The target is a MIP18 family-like domain-containing protein from Rhizobium, possibly just one domain of it.

Target sequence: MTTPQPITDSVVLLALRTIHDPEIGTDIVELGLIYQVEIQPDAAVRIVMTTTTRACPASAFIADAVRERLGTIPGIGRITVDLVYEPPWSPDMIGRLVA

Starting nanobody (VHH), numbered sequentially along the chain: QVQLQESGGGLVQAGGSLRLSCAASGTTLSDHPTGWYRQAPGKEREFVAAIFRSGNTYYADSVKGRFTISRDNAKNTVYLQMNSLKPEDTAVYYCAVSILDERLGRLIRYWGQGTQVTVSS

Structure prediction before any mutation:
């Protein structure tokens, strides 16, 4: 086994695959809800993401689930989750590359 | 190496049916979201249907109730059953699978070559 690596995009994305959208019932990465993953050298992580609809209570629940799940990653620093709706989610985003 | 091969396209009269197949090698389709997309001449490629790792499905409004996506895990193949076909369904149909590349930390989409569906009025 190699020495543990720094927090990476793949570590973050694999963790996020455990969180399901309650409306469609599949993980938020598969749906293309994650627009951006930013990782700083001090392991602070910023997630830019959306939801399938602009529903206020469900959106906050998913954002909280993201913070909680990432918070369990060993060595992770401060976590910021930015919910955005521009561009609005569409089915064309299913399986989209995370930039 | 991931490869997708579509088949089952052709010419059909309006109201008819076709079943498209997407056979995969180099990946297990049940581990990843797989979808069908279509592109009519002079138009942008548009989403048609998806099947997720869970087996849950999602459809574009324009095909809901007429098209059914399904997966045969033993054959590593995804299907699109197209019923009640309309001239507006005429397009090249593509399947695609989206795979998380753990080394690059991003999703990579692989496409088939496409199969032509032509619906005559």
């Amino acid at each position: 086994m190699t020495t543990p690596q720094p927090i990476t995009d793949s570590v973050v994305l694999l963790a996020l695959r455990t969180i399901h959208d309650p409306e469609i019932g599949t993980d938020i990465v598969e749906l293309g809800l994650i627009y951006q993953v930013e990782i700083q050298p001090d392991a602070a992580v910023r997630i830019v993401m959306t939801t399938t609809t602009r529903a206020c209570p469900a959106s906050a629940f998913i954002a909280d689930a993201v913070r909680e799940r990432l918070g369990t990653i060993p060595g992770i620093g401060r976590i910021t989750v930015d919910l955005v709706y521009e561009p609005p989610w569409s089915p064309d985003m299913i399986g989209r590359l995370v930039a | 190496q991931v490869q997708l091969q579509e088949s089952g396209g052709g010419l059909v009269q309006a109201g008819g049916s076709l079943r498209l197949s997407c056979a995969a090698s180099g990946t297990t389709l049940s581990d990843h979201p797989t979808g069908w997309y279509r592109q009519a001449p002079g138009k942008e490629r548009e989403f048609v249907a998806a099947i997720f790792r869970s087996g849950n499905t999602y459809y574009a409004d324009s095909v809901k109730g007429r098209f059914t996506i399904s997966r045969d895990n033993a054959k590593n193949t995804v299907y699109l059953q197209m019923n009640s076909l309309k001239p507006e369904d005429t397009a090249v149909y593509y399947c695609a699978v989206s795979i998380l590349d753990e080394r690059l930390g991003r999703l990579i989409r692989y496409w088939g070559q496409g199969t032509q569906v032509t619906v005559s009025s």

All structures and binding effects here were computed, and experiments might show something different.

The first candidate combined H32N in CDR1 with R109Q in CDR3. His32 had only grazed the target's Glu30, while Arg109 had hydrogen-bonded to the backbone of target Ile94. The pair was predicted to bind more tightly and became the template. Asn32 made no lasting contact, and Gln109 hydrogen-bonded to target Arg96. Removing a positive charge near that arginine may have helped, but neither substitution could be credited alone.

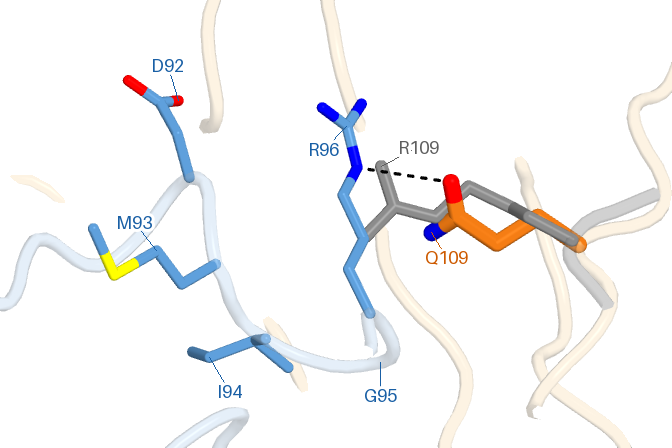
R109Q near target Ile94, Gly95 and Arg96, with the old side chain gray, the new one orange and target residues blue. Only one of the repeated predictions is pictured each time, with dashes for its possible hydrogen bonds; the description keeps to bonds found in a majority of the models.

Y58L replaced a CDR2 tyrosine that lay against the target's Ile24, Trp89 and Pro91. This candidate was predicted to bind far more weakly, and the template stayed. The complex could no longer be modelled reliably. Leucine is hydrophobic too, but it probably lacked the reach and flat face needed to cover this patch.

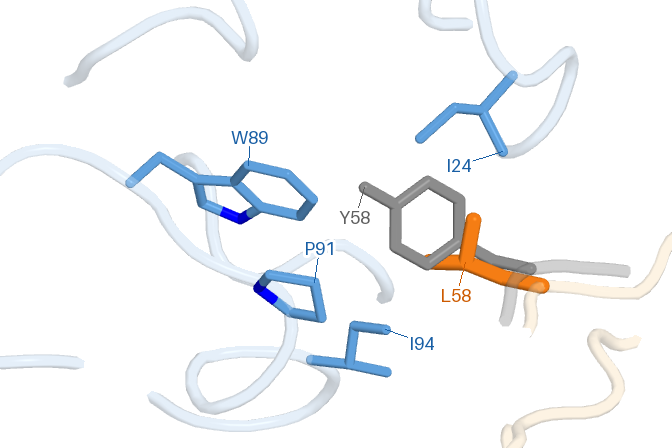
Y58L with target Ile24, Trp89, Pro91 and Ile94.

In CDR3, L100E changed a leucine that rested on Leu13 and Leu14 of a target helix. Much weaker binding was predicted, so Leu100 was retained. No dependable placement emerged for the nanobody. A carboxylate is costly to strip of water, and the two target leucines would presumably have offered nothing in return.

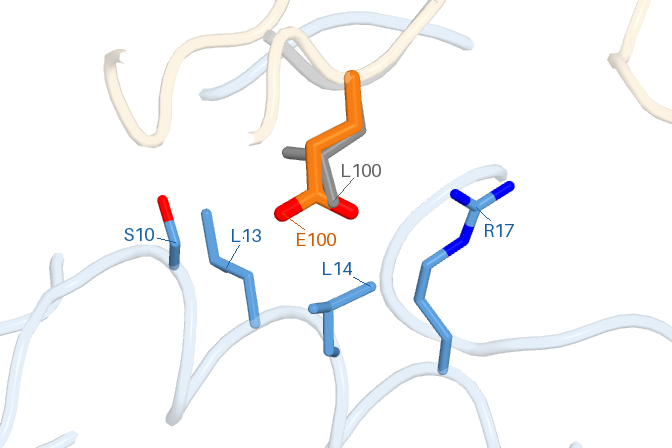
L100E, laid onto the template's pose, with target Ser10, Leu13, Leu14 and Arg17.

Next came R53S in CDR2. Arg53 had formed salt bridges with target Asp27 and Glu30, while sitting close to the like charge of target Arg17. The candidate was predicted to bind more tightly and took over as the template. Ser53 hydrogen-bonded to Glu30 through both its backbone and its side chain, although nanobody Phe47 lost contact with target Asp92, and nanobody Leu107 with target Gly95. A short, neutral donor seemed to hold Glu30 well while avoiding the repulsion from Arg17.

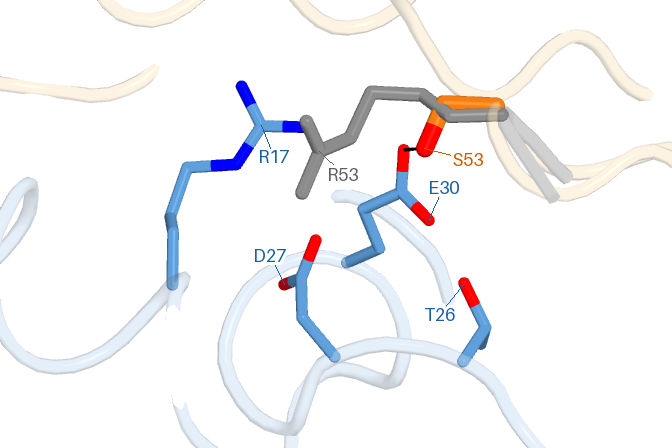
R53S among target Arg17, Thr26, Asp27 and Glu30.

D31L in CDR1 was paired with G105A in CDR3. Asp31 had made a backbone hydrogen bond to target Arg17, and Gly105 had brushed target Asp9, Ser10 and Leu13. Together they were predicted to bind more weakly, and neither was kept. Ala105 settled against Asp9, but Leu31 only skimmed Arg17 and Glu30. The lost hydrogen bond or the stiffer CDR3 backbone could each have been responsible.

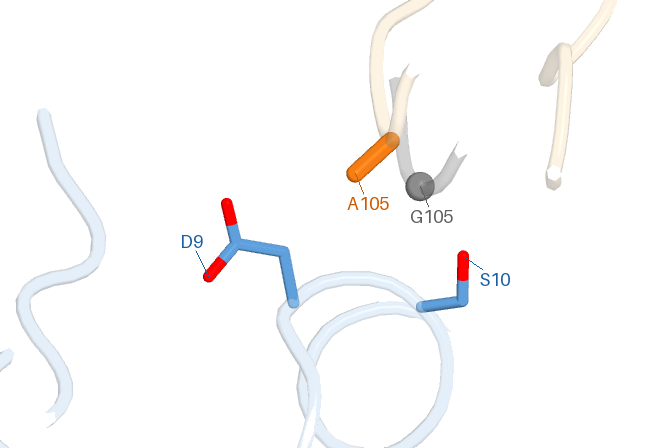
G105A beside target Asp9 and Ser10.

P33N altered the CDR1 proline that leaned on the target's Glu30. The prediction was for far weaker binding, which left the template as it was. With no trustworthy model of the complex, the cause was uncertain, but a polar amide may have been a poor occupant of a spot that had held a compact, nonpolar ring.

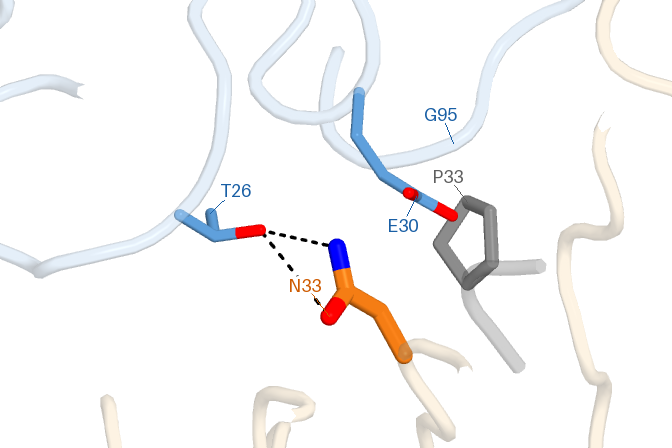
P33N with target Thr26, Glu30 and Gly95.

S53A removed the hydroxyl from the CDR2 serine that hydrogen-bonded to target Glu30. This candidate was predicted to bind much more weakly, and Ser53 stayed. Its binding mode was left unresolved. Alanine is also small and uncharged, so the earlier gain was unlikely to have come solely from removing the arginine; the hydroxyl itself appeared to matter.

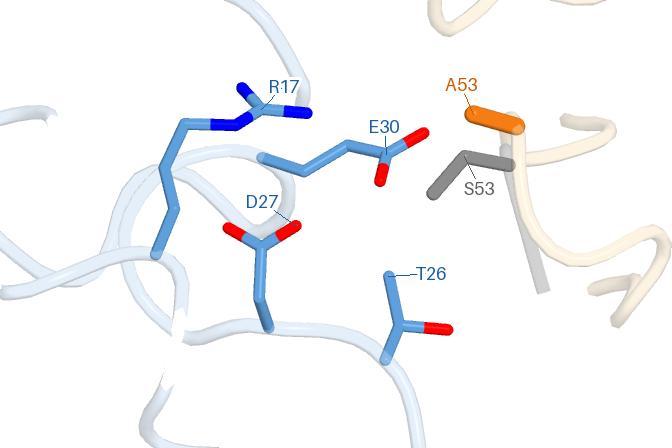
S53A with target Arg17, Thr26, Asp27 and Glu30.

Another candidate carried D31E and Y58N. Asp31 had supplied the backbone hydrogen bond to target Arg17, and Tyr58 had covered target Ile24, Trp89 and Pro91. Binding was predicted to be far weaker, and both substitutions were dropped. No convincing complex formed in the model. Loss of the aromatic ring was the likelier cause, given Y58L, though the longer acid at position 31 could have contributed.

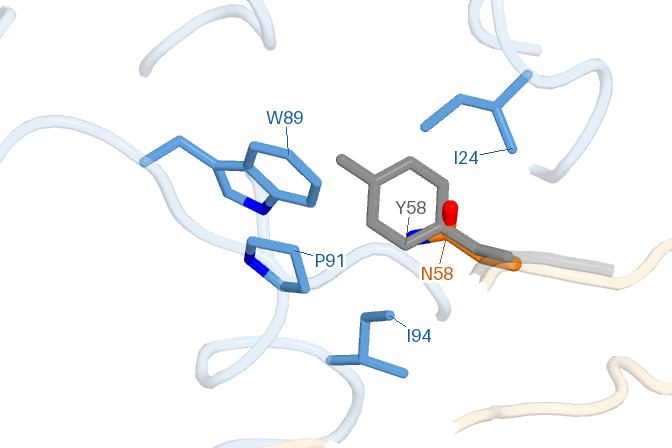
Y58N with target Ile24, Trp89, Pro91 and Ile94.

L100Y put an aromatic ring where the CDR3 leucine had met target Leu13 and Leu14. It was predicted to bind far more weakly than the template and was set aside. Tyr100 lay against target Ser10 and Leu13 and hydrogen-bonded to the Ser10 backbone, but no longer engaged Leu14. Nanobody Glu102 lost its own backbone bond to Ser10, and nanobody Leu107 left target Leu97. The larger ring apparently made its contacts at the expense of the surrounding loop.

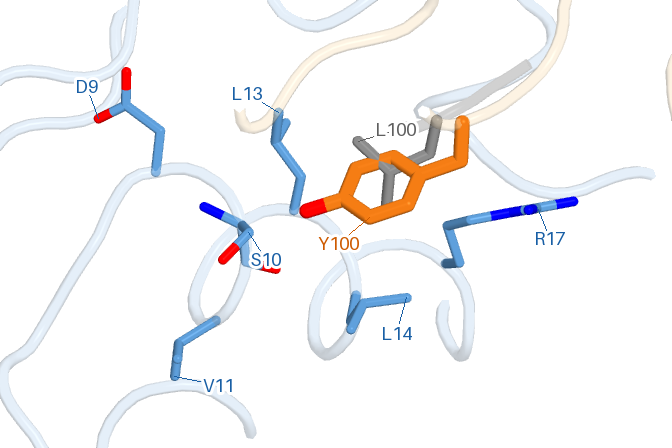
L100Y with target Ser10, Leu13, Leu14 and Arg17.

N32Y changed a CDR1 asparagine that, in the current template, made glancing contact with target Arg17 and Glu30. Predicted binding was essentially unchanged, and the template kept Asn32. Tyr32 touched the same residues just as lightly, while nanobody Leu107 lost contact with target Leu97. Position 32 seemed too peripheral for its side chain to matter much.

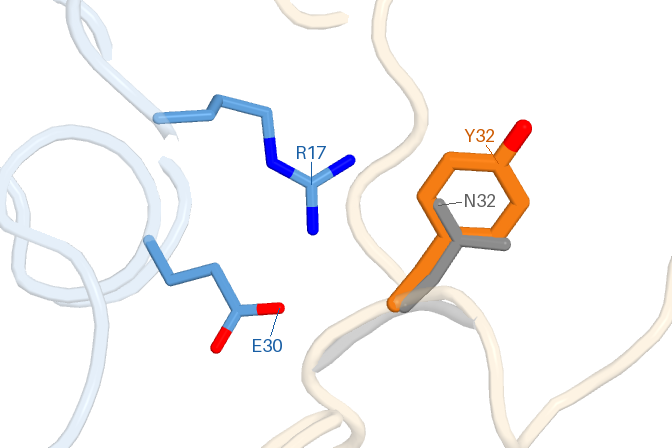
N32Y near target Arg17 and Glu30.

S54Q and N56F were made together in CDR2. Ser54 had sat at the fringe of target Gly25 and Thr26, and Asn56 had hydrogen-bonded to the backbone of target Ile24 and Gly25. The candidate was predicted to bind much more weakly and went no further. Its position on the target could not be established. Phenylalanine cannot replace an amide's hydrogen bonds, and either larger side chain might have crowded this target loop.

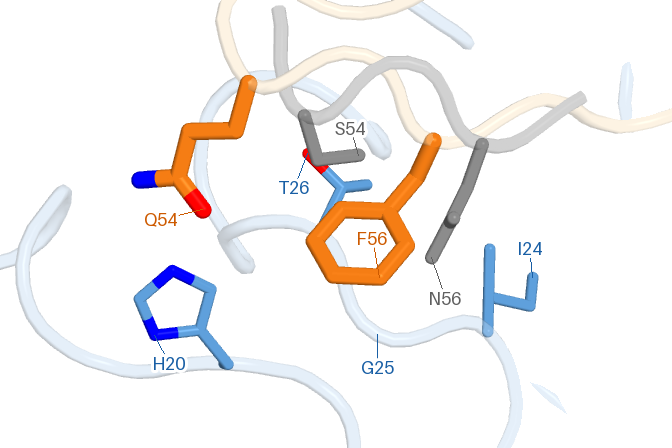
S54Q and N56F with target His20, Ile24, Gly25 and Thr26.

With L100W, the CDR3 leucine lying on target Leu13 and Leu14 became a tryptophan. Far weaker binding was predicted, so the template was unchanged. In an altered pose, Trp100 hydrogen-bonded to target Asp9 and reached target Leu13, Ile34 and Val37. Meanwhile nanobody Asn56 lost its bond to the target Gly25 backbone, and nanobody Glu102 its bond to target Ser10. Taken with the glutamate and tyrosine, this suggested a site that needed a nonpolar side chain of about leucine's size.

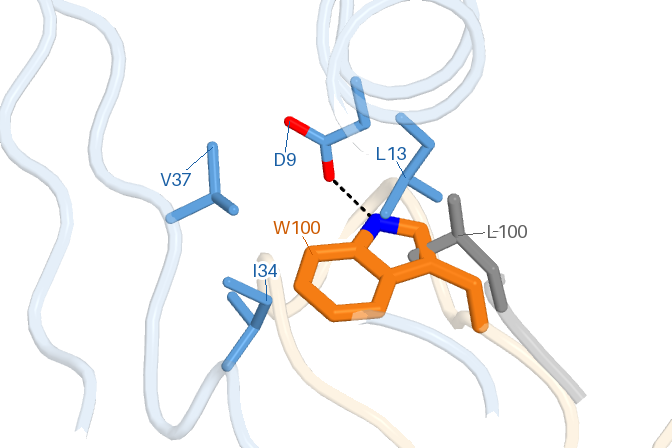
L100W, with the old nanobody laid onto the new pose, near target Asp9, Leu13, Ile34 and Val37.

P33V exchanged the CDR1 proline resting against target Glu30 for a valine. This candidate was predicted to bind far more tightly, and it became the template. Val33 kept the Glu30 contact. Elsewhere, nanobody Tyr58 gained target Ile94, and nanobody Leu107 regained target Gly95 while giving up Leu97. These shifts did not fully explain so large a gain. Valine, unlike asparagine, preserved a compact nonpolar surface, and releasing proline's backbone constraint may have let the loops seat better.

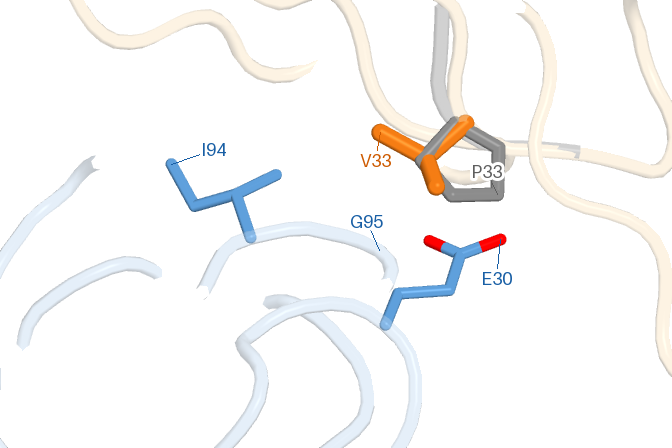
P33V with target Glu30, Ile94 and Gly95.

G105R added a long, charged side chain at the CDR3 glycine that skirted target Asp9, Ser10 and Leu13. The candidate was predicted to bind more weakly and was not carried forward. Arg105 did form a salt bridge with Asp9, and nanobody Leu100 picked up Ser10. However, nanobody Glu102 lost both its backbone bond to Ser10 and its contact with target Leu14, and nanobody Leu107 lost target Val29. The salt bridge probably did not repay the disturbance to a loop that may have relied on glycine's flexibility.

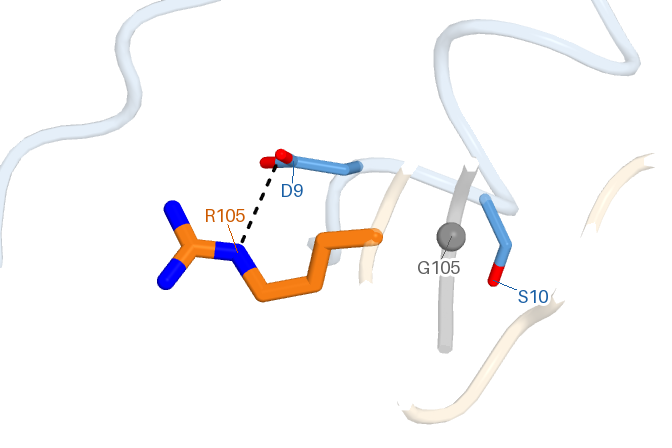
G105R beside target Asp9 and Ser10.

Y58F removed the hydroxyl from the CDR2 tyrosine, which now spanned target Ile24, Trp89, Pro91 and Ile94. It was predicted to bind about as tightly as the template, which retained Tyr58. Phe58 preserved all of those contacts. Set beside the leucine result, this pointed to the aromatic ring as the useful part, with the hydroxyl dispensable.

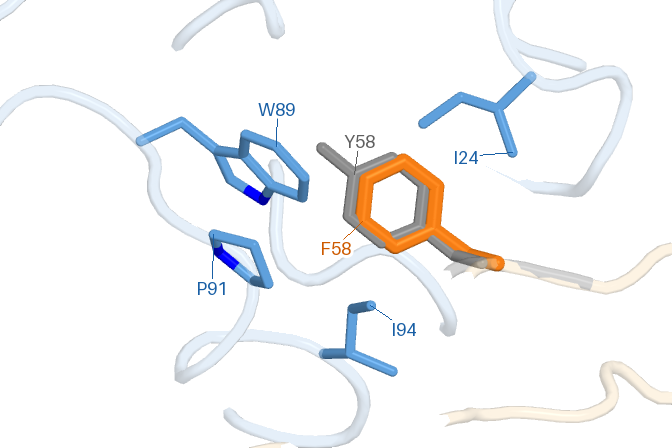
Y58F with target Ile24, Trp89, Pro91 and Ile94.

E102Q neutralized a CDR3 glutamate that made a backbone hydrogen bond to target Ser10 and lay along target Leu14. There was no appreciable change in predicted binding, and Glu102 stayed. Gln102 reproduced both interactions, as might be expected if they depended on the main chain and the nonpolar stem of the side chain rather than on charge.

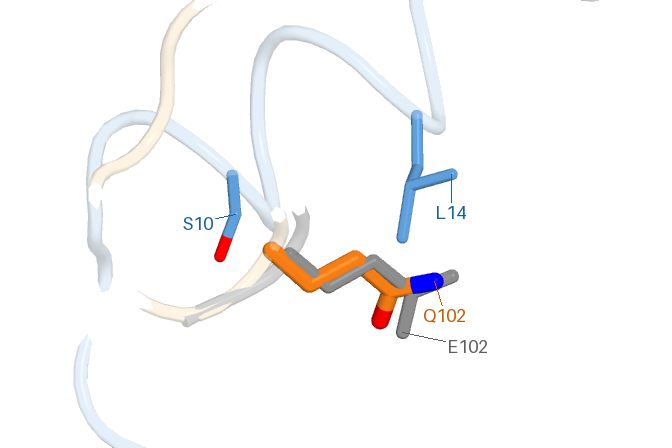
E102Q with target Ser10 and Leu14.

S53D in CDR2 was combined with L107D in CDR3. Ser53 had hydrogen-bonded to target Glu30, and Leu107 had nestled against target Val29, Gly95 and Arg96. The pair was predicted to bind far more weakly, and the template stood. The model gave no credible arrangement of the two proteins. Asp53 would have faced the acidic target residues Asp27 and Glu30, and Asp107 would have removed a hydrophobic contact, so either could have done the damage.

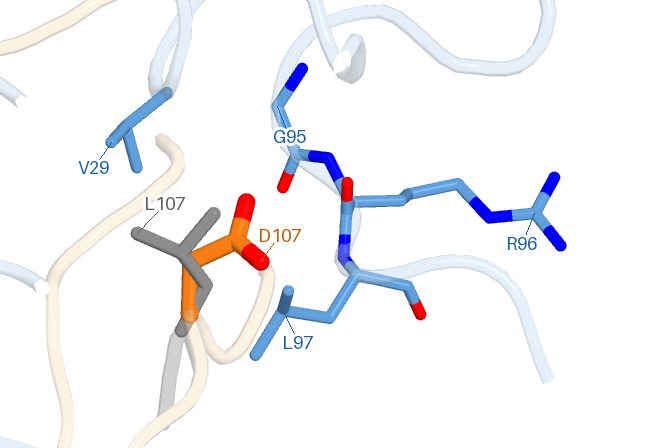
L107D, laid onto the template's pose, with target Val29, Gly95, Arg96 and Leu97.

F52M replaced the CDR2 phenylalanine seated among target Thr26, Glu30, Leu31 and Ile94. Much weaker binding was predicted, and Phe52 was kept. Met52 still reached Thr26 and Ile94 but lost Glu30 and Leu31. Its slender, flexible chain seemingly could not fill the space that the ring had occupied.

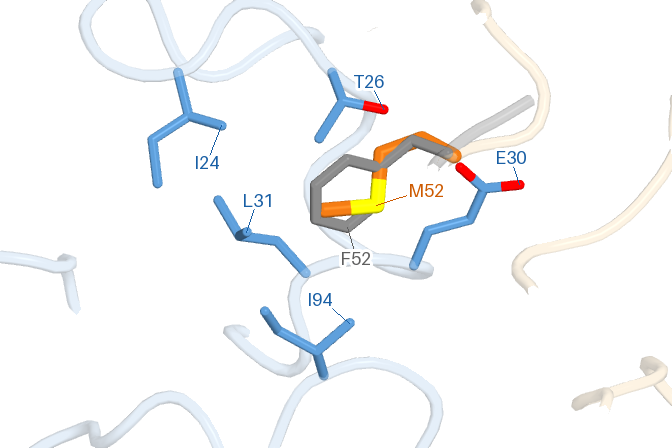
F52M with target Ile24, Thr26, Glu30, Leu31 and Ile94.

The best design overall was the template established by P33V, which also carried H32N, R53S and R109Q. It was predicted to bind far more tightly than the starting nanobody, and its interface was modelled with confidence.

Final sequence: QVQLQESGGGLVQAGGSLRLSCAASGTTLSDNVTGWYRQAPGKEREFVAAIFSSGNTYYADSVKGRFTISRDNAKNTVYLQMNSLKPEDTAVYYCAVSILDERLGRLIQYWGQGTQVTVSS

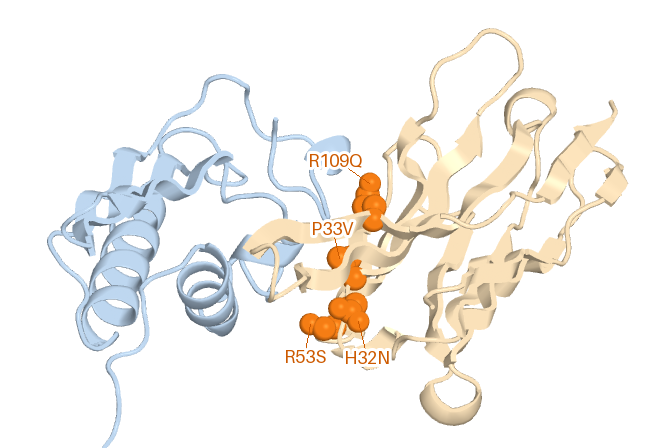
The whole final complex, with the target pale blue, the nanobody pale orange and the side chains that differ from the start as orange spheres.

Against this target, the predictions favored well-fitted nonpolar side chains supported by short polar ones. Aromatic rings suited two nanobody positions: phenylalanine at 52, between target Leu31 and Ile94, and tyrosine or phenylalanine at 58, over target Ile24, Trp89 and Pro91. Leucine suited position 100, against target Leu13 and Leu14. Around target Glu30, the preferred residues were a compact valine at 33 and a hydrogen-bonding serine at 53. Nanobody Asn56, bonded to the target's Ile24 and Gly25 backbone, and Leu107, against target Val29, Gly95 and Arg96, also looked worth keeping, although each was changed only alongside another residue. Nanobody Phe47, Ala50 and Ser98 contacted the target's Ile94 and Gly95 stretch but were never varied. Positions 32 and 102 tolerated the single substitutions tried.

The predictions argued against replacing the rings at 52 and 58 with nonaromatic side chains, putting charge or extra bulk at 100, placing a polar amide at 33, removing the hydroxyl at 53, or enlarging Gly105. Salt bridges were no guarantee of tighter predicted binding: serine outperformed arginine at 53 and glycine outperformed it at 105, so the fit of the whole loop appeared to count for more than any single charge pair.